# A nanobody at the surface of a pyridoxamine 5'-phosphate oxidase family protein

Let's begin with a nanobody that is modeled lying against its target mainly through CDR2 and CDR3, with a small contribution from CDR1. The target is a pyridoxamine 5'-phosphate oxidase family protein from Acidimicrobiia, possibly just one domain of it.

Here is the target: MGTVAGDTVPWADFEHADPTLARLVQERLESHRHAVLATLRTDGSPRLSGMEAPIRSGQLWLAMTPGSLKAEDLGRDPRYSLHSAPDSEDLSEGDARIDGVVLAADPGQQAEFVAGHRYHVEDPSIMELYLALIKGVVLVRVLEDSLLIESWTPSRGRSTQRRQ

And here is our starting binder: QVQLQESGGGLVQAGGSLRLSCAKSGRDDDIFVMGWFRQAPGKEREFVAAINLFLRATNYADSVKGRFTILRDKGMNTAYLQMNSLEPEDTAVYYCAAVDSMFPKEGEYDFWGQGTQVTVSS

Predicted complex (target, then binder):
Amino acid sequence: MGTVAGDTVPWADFEHADPTLARLVQERLESHRHAVLATLRTDGSPRLSGMEAPIRSGQLWLAMTPGSLKAEDLGRDPRYSLHSAPDSEDLSEGDARIDGVVLAADPGQQAEFVAGHRYHVEDPSIMELYLALIKGVVLVRVLEDSLLIESWTPSRGRSTQRRQ
Amino acid sequence: QVQLQESGGGLVQAGGSLRLSCAKSGRDDDIFVMGWFRQAPGKEREFVAAINLFLRATNYADSVKGRFTILRDKGMNTAYLQMNSLEPEDTAVYYCAAVDSMFPKEGEYDFWGQGTQVTVSS
């Protein structure tokens, strides 16, 4: 097991620790309807799929079709990586990536997620809804003719590299 | 590519009923929601009803609640709009729409049918 308890945090903790980076990352994730999710197949090989990853009520949510292959992957191995839709070739807005593990939403969290929508959900217990806990964040963009690489982890906080 | 075909429109007397059908075909990976919109002459297209094909979650415009019901078939390829207690102001072209978002905002539907006319006479 490579993951240690306490080295992952919910979105709210990341946002509180680094509100500027969290805003930029959120803007990248919300630039398109779908981000790209990476999960692990039974044999450990990667699966990529498009999905919505809304940020609401202090959580990064992953909502998916019941019984989908990505939901089955996460039920078996909760590790994920989430990448914003790729930016333009000049990276002026940037690319964002979040890595971590998921937790299945409990009934109270399911109710909270649904309350933010106008849909009448006939049976909320069948939702495949996960909270994405954060182990690390990376934002890459071009700023002033340099490549700016900003990373964040709960233990280290923000680290910034600039390359020409 | 997802294709949508409406059917079931026509002329009906006020107080009557119609059932519209929308069949989707083609590549439909990750289509989560099908919905109905309508546009009366000289008016903006407005939302009527939507259903999530997997969760059976529904949403209705206030003007149709209690009168219209959106349903889906077992195969998840057809959405229906049962319209009861029809009024002359329900007269419009009704469009089926679909999207690959679990909880779409009104402007986020990407796939559209050609429309079917519903005319309610007094």

We number each chain sequentially, without an antibody numbering scheme. The binder's CDR2 lies along the target's Arg118 to Val121 loop and also reaches Thr65, Pro66, Ile126 and Met127. CDR3 meets the target's Arg33, His34 and Glu52, and shares Tyr119 with CDR2.

Every structure and effect on binding is a computed estimate, untested by experiment. In each round, a script alters the best design so far, our current lead.

## Round 1: Asn52Gln

We first change the binder's Asn52, a CDR2 residue with no steady target contact, to glutamine. Benchmarked against the starting design, Asn52Gln ranks far higher for predicted binding and becomes the current lead. The longer side chain only grazes the target's Tyr119, and the binder's Ser101 stops touching target Arg33. These contacts don't explain so large a gain.

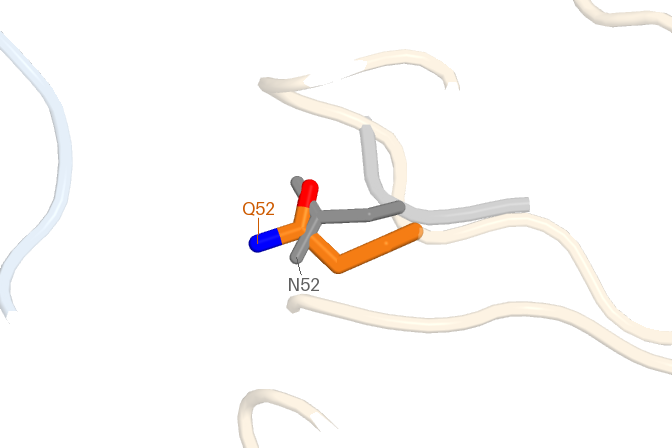
Asn52Gln, with the old side chain gray and the new one orange; target residues, blue in these close-ups, are too distant to appear here. These views use one predicted model apiece and draw its polar contacts as dashes; only those that persist from model to model count as bonds in the text.

## Round 2: Met102Phe and Tyr109Phe

Both changes are in CDR3. The binder's Met102 touches target Ala63 and hydrogen-bonds through its backbone to target Glu52, while Tyr109 just brushes target Tyr119. Our model estimates that the pair boosts binding, so we carry both forward.

Phe102 keeps the old contacts and adds target Met64 and Thr65, and neighboring Phe103 reaches target Val121. Phe109 remains peripheral. The ring at 102 plausibly covers this surface better, although we cannot separate the two changes.

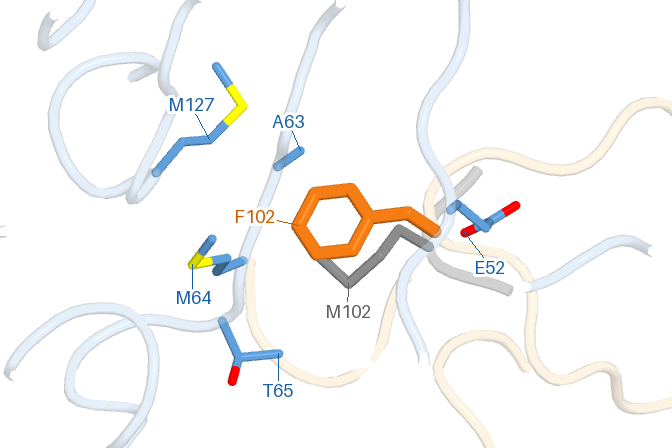
Met102Phe beside the target's Glu52, Ala63, Met64, Thr65 and Met127.

## Round 3: Ser101Thr

Next we add a methyl group to the binder's Ser101, which hydrogen-bonds to target Glu52 from CDR3. The Ser101Thr variant should bind much less tightly than the current lead, so serine stays. Threonine hydrogen-bonds to target Arg33 instead and merely rests against Glu52. Branching so close to the backbone may be awkward for this loop.

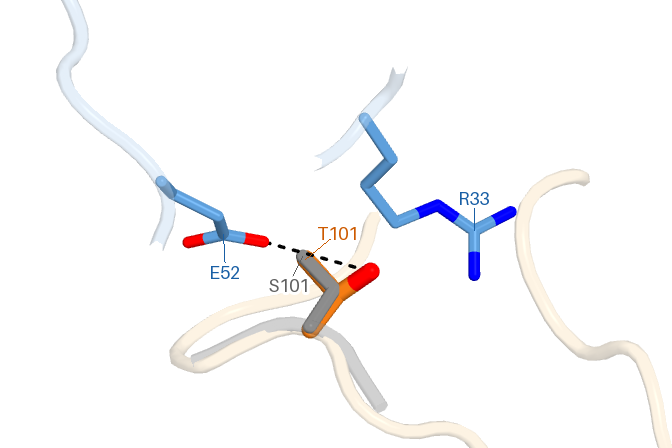
Ser101Thr with the target's Arg33 and Glu52.

## Round 4: Ala50Thr and Val99Trp

Now we enlarge two binder residues: Ala50 in CDR2, which sits against target Tyr119, and Val99 in CDR3, which lightly touches target Arg33. The predicted outcome is a large loss of binding, and we keep neither. The model cannot place this variant reliably on the target. Crowding is a reasonable guess, but either change could be responsible.

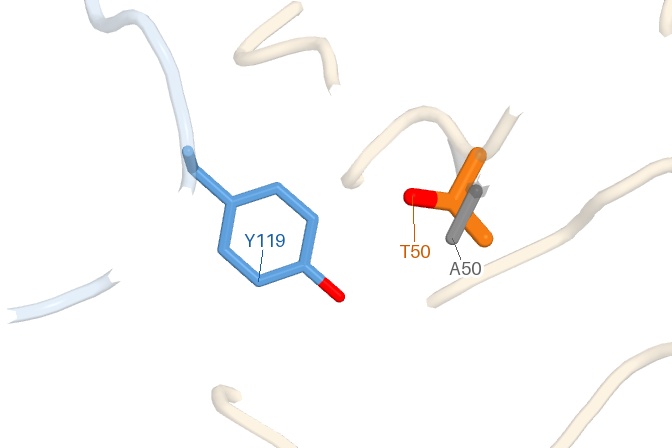
Ala50Thr next to the target's Tyr119.

## Round 5: Gln52Leu and Asp100Asn

The binder's Gln52 skims target Tyr119. Its Asp100, in CDR3, forms a salt bridge with target Arg33 and holds target His34 through packing and a backbone hydrogen bond. As for Gln52Leu with Asp100Asn, the binder ends up binding far worse in the model, and the current lead stands.

Leu52 still only skims Tyr119, while neutral Asn100 keeps His34 but loses the salt bridge. Contacts shift elsewhere too, with the binder's Phe32 leaving target Thr65 and Phe103 leaving target Val121. We cannot assign the loss to either change alone.

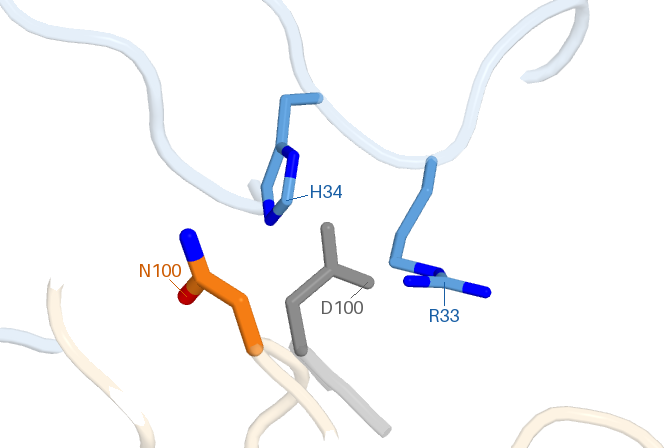
Asp100Asn with the target's Arg33 and His34.

## Round 6: Asp110Arg

The binder's Asp110, also in CDR3, makes its own salt bridge with target Arg33, and here we reverse its charge. Set against the current lead, Asp110Arg ranks far lower for predicted binding and is dropped. Positive charge now faces positive charge, so repulsion probably replaces attraction. The binder's Phe32 also loses target Thr65.

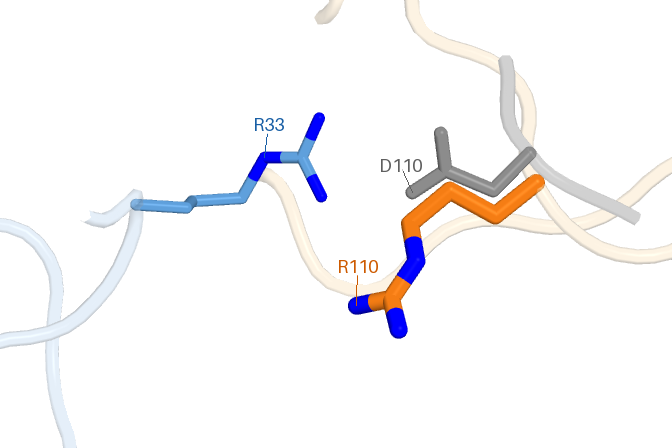
Asp110Arg near the target's Arg33.

## Round 7: Asp100Tyr

We return to the binder's Asp100, partner of target Arg33 and His34, and change it alone to tyrosine. Our model estimates that binding hardly changes, so we keep aspartate.

Tyr100 retains only the backbone hydrogen bond to His34, while the binder's Pro104 gains a backbone hydrogen bond to target Tyr119. This salt bridge therefore looks dispensable, and its loss alone is unlikely to explain round 5.

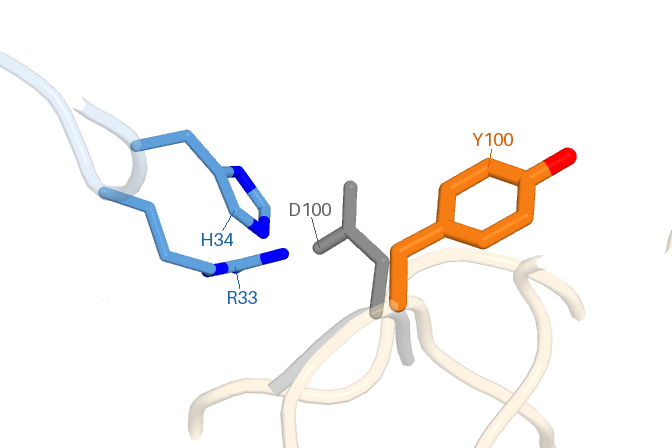
Asp100Tyr with the target's Arg33 and His34.

## Round 8: Leu55Arg and Pro104Ser

The binder's Leu55, in CDR2, nestles against target Pro66, Ile126 and Met127, and Pro104, in CDR3, lies on target Tyr119. With Leu55Arg and Pro104Ser, the binder should hold the target much less tightly, so both are discarded. No dependable binding position emerges. Charge on a greasy patch could be the cause, as could a loop loosened by losing proline.

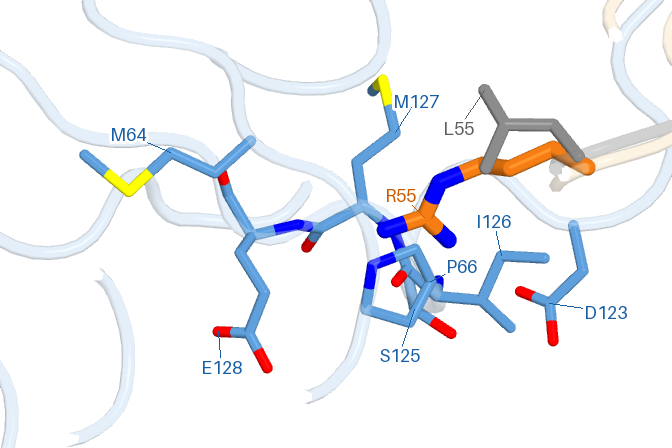
Leu55Arg, with the variant laid onto the earlier design's pose, near target residues including Pro66, Ile126 and Met127.

## Round 9: Asp100Glu and Phe103Ile

Here we lengthen the binder's Asp100, beside target Arg33 and His34, and replace the ring of Phe103, which contacts target Phe113, His117, Tyr119, Val121 and Met127. The computed outcome is a large loss of binding, leaving the current lead in place.

Glu100 keeps the charge but only grazes target Arg33, His34 and Glu52. Ile103 gains target Val114 while losing Val121 and Met127. The binder's Leu55 also lets go of target Ile126, and Glu108 loses its backbone hydrogen bond to Arg33. The pair may unseat CDR3, though neither change is isolated.

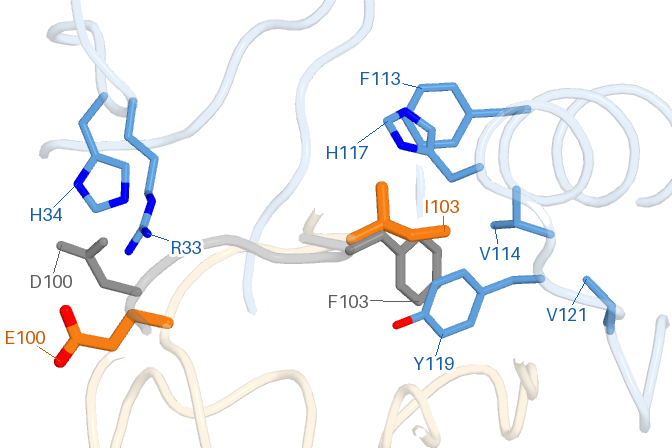
Phe103Ile and Asp100Glu among target residues including Arg33, His34, Phe113, His117 and Tyr119.

## Round 10: Leu55Arg

Now we try Leu55Arg by itself, replacing the binder leucine that covers target Pro66, Ile126 and Met127. The binder ends up with far worse predicted binding, and leucine stays. Again the model finds no reliable placement. Arginine is thus sufficient for a loss like that of round 8, probably because it suits this nonpolar patch poorly.

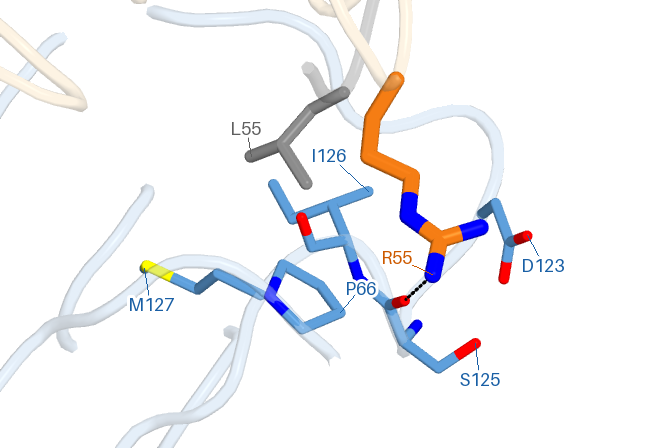
Leu55Arg with the target's Pro66, Asp123, Ser125, Ile126 and Met127.

## Round 11: Phe54His and Thr58Tyr

In CDR2, the binder's Phe54 leans on target Thr65, and Thr58 hydrogen-bonds with target His120, backbone to backbone. Compared with the current lead, Phe54His with Thr58Tyr ranks about equally for predicted binding and is not adopted.

Both contacts survive, as we might expect when one ring replaces another and a bond needs only backbone. Tyr58 also touches target Glu122, the binder's Arg56 forms a salt bridge with that glutamate, and Pro104 hydrogen-bonds to target Tyr119. Extra contacts evidently need not improve the prediction.

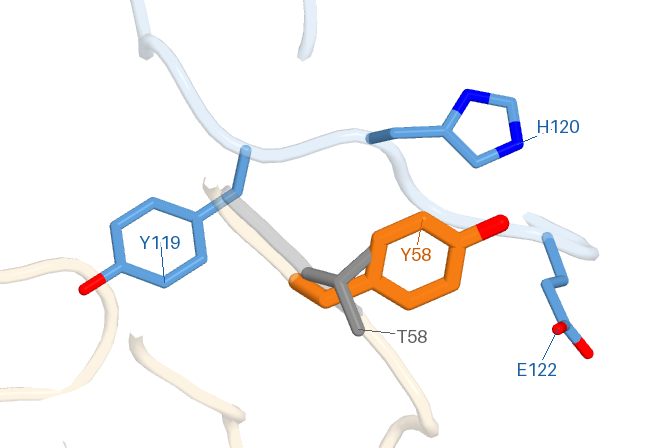
Thr58Tyr alongside the target's Tyr119, His120 and Glu122.

## Round 12: Phe32Gln

We move to CDR1, where the binder's Phe32 rests on target Thr65, and substitute glutamine. Our model estimates that Phe32Gln strengthens binding, and it becomes the current lead.

Gln32 still touches Thr65, whose hydroxyl may favor a polar neighbor. The benefit could also be indirect: the binder's Phe102 now reaches target Phe113, and Pro104 gains the backbone hydrogen bond to target Tyr119. Notice that the gain comes even as Asp100 loses its salt bridge to target Arg33.

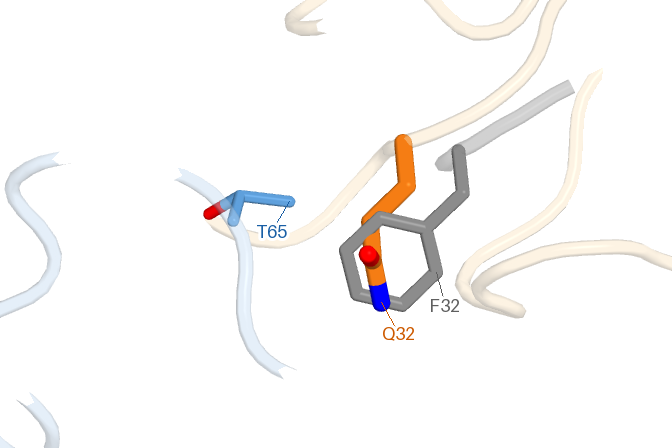
Phe32Gln beside the target's Thr65.

## Round 13: Phe103Leu

The binder's Phe103 now lies against target Phe113, His117, Tyr119 and Val121, and we swap it for leucine. This variant should bind about as well as the current lead, which we retain. Leu103 keeps His117 and Tyr119 but gives up the others, suggesting that hydrophobic cover of those residues is enough without an aromatic ring.

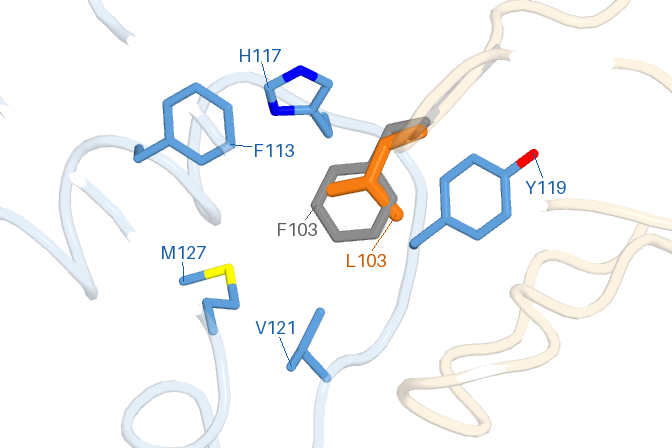
Phe103Leu with the target's Phe113, His117, Tyr119, Val121 and Met127.

## Round 14: Leu55Glu

We next put a negative charge in place of the binder's Leu55, on target Pro66, Ile126 and Met127. The predicted outcome is a large loss of binding, so the change is set aside. As with arginine, the model cannot settle on a bound arrangement. Since both charges fare badly, this patch most likely needs a nonpolar partner.

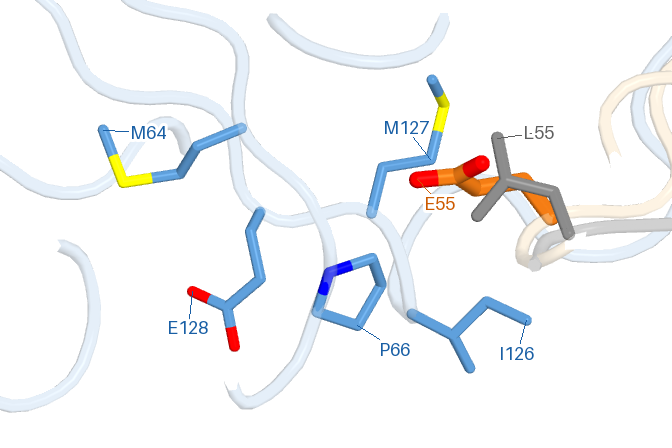
Leu55Glu near the target's Met64, Pro66, Ile126, Met127 and Glu128.

## Round 15: Ser101Leu

The binder's Ser101 still hydrogen-bonds to target Glu52, and this time we try leucine. In the model, the binder ends up binding about as well as before, and we keep serine.

Leu101 trades that bond for packing against target Arg33 and Glu52, while the binder's Asp100 stops packing against target His34. So neither added bulk nor the lost bond alone explains round 3. Leucine branches farther from the backbone than threonine, which may be the difference.

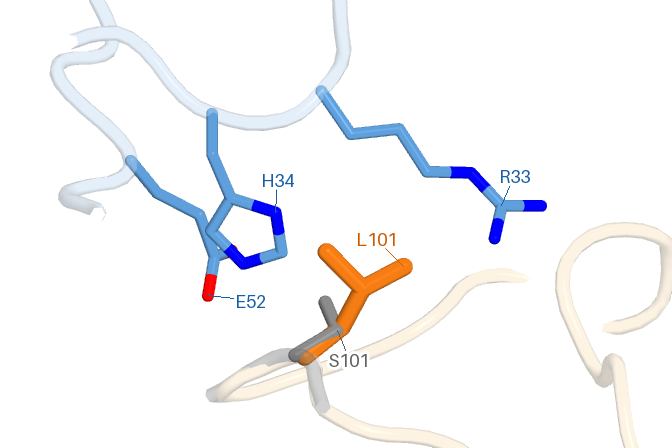
Ser101Leu with the target's Arg33, His34 and Glu52.

## What this target wants from a binder

Our best design comes from round 12 and carries Phe32Gln, Asn52Gln, Met102Phe and Tyr109Phe. Its predicted binding is far better than at the start, and its interface is modeled with confidence.

Here is its sequence: QVQLQESGGGLVQAGGSLRLSCAKSGRDDDIQVMGWFRQAPGKEREFVAAIQLFLRATNYADSVKGRFTILRDKGMNTAYLQMNSLEPEDTAVYYCAAVDSFFPKEGEFDFWGQGTQVTVSS

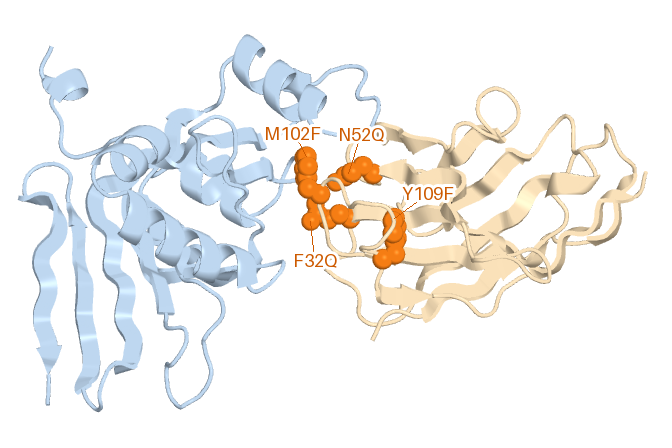
The final complex, with the target pale blue, the binder pale orange and the side chains that differ from the start as orange spheres.

The predictions favor hydrophobic contact supported by a well-placed charge. On the binder, they favor Leu55 against target Pro66, Ile126 and Met127, and acidic Asp110 facing target Arg33. Phe102, introduced alongside Phe109, spreads over the target's Ala63 to Thr65, Phe113 and Met127, while phenylalanine or leucine at binder position 103 covers target His117 and Tyr119.

Binder residues Ala50, Ala57, Asn59 and Pro104 also surround that tyrosine, though none is tested alone. Backbone hydrogen bonds from binder positions 58, 100 and 102 persist through some side-chain swaps. Glutamine is favored over the starting residue at binder positions 32 and 52, for less certain reasons.

Finally, the predictions argue against charge at binder position 55, arginine at 110 and threonine at 101, and they urge caution about enlarging 50 and 99 together.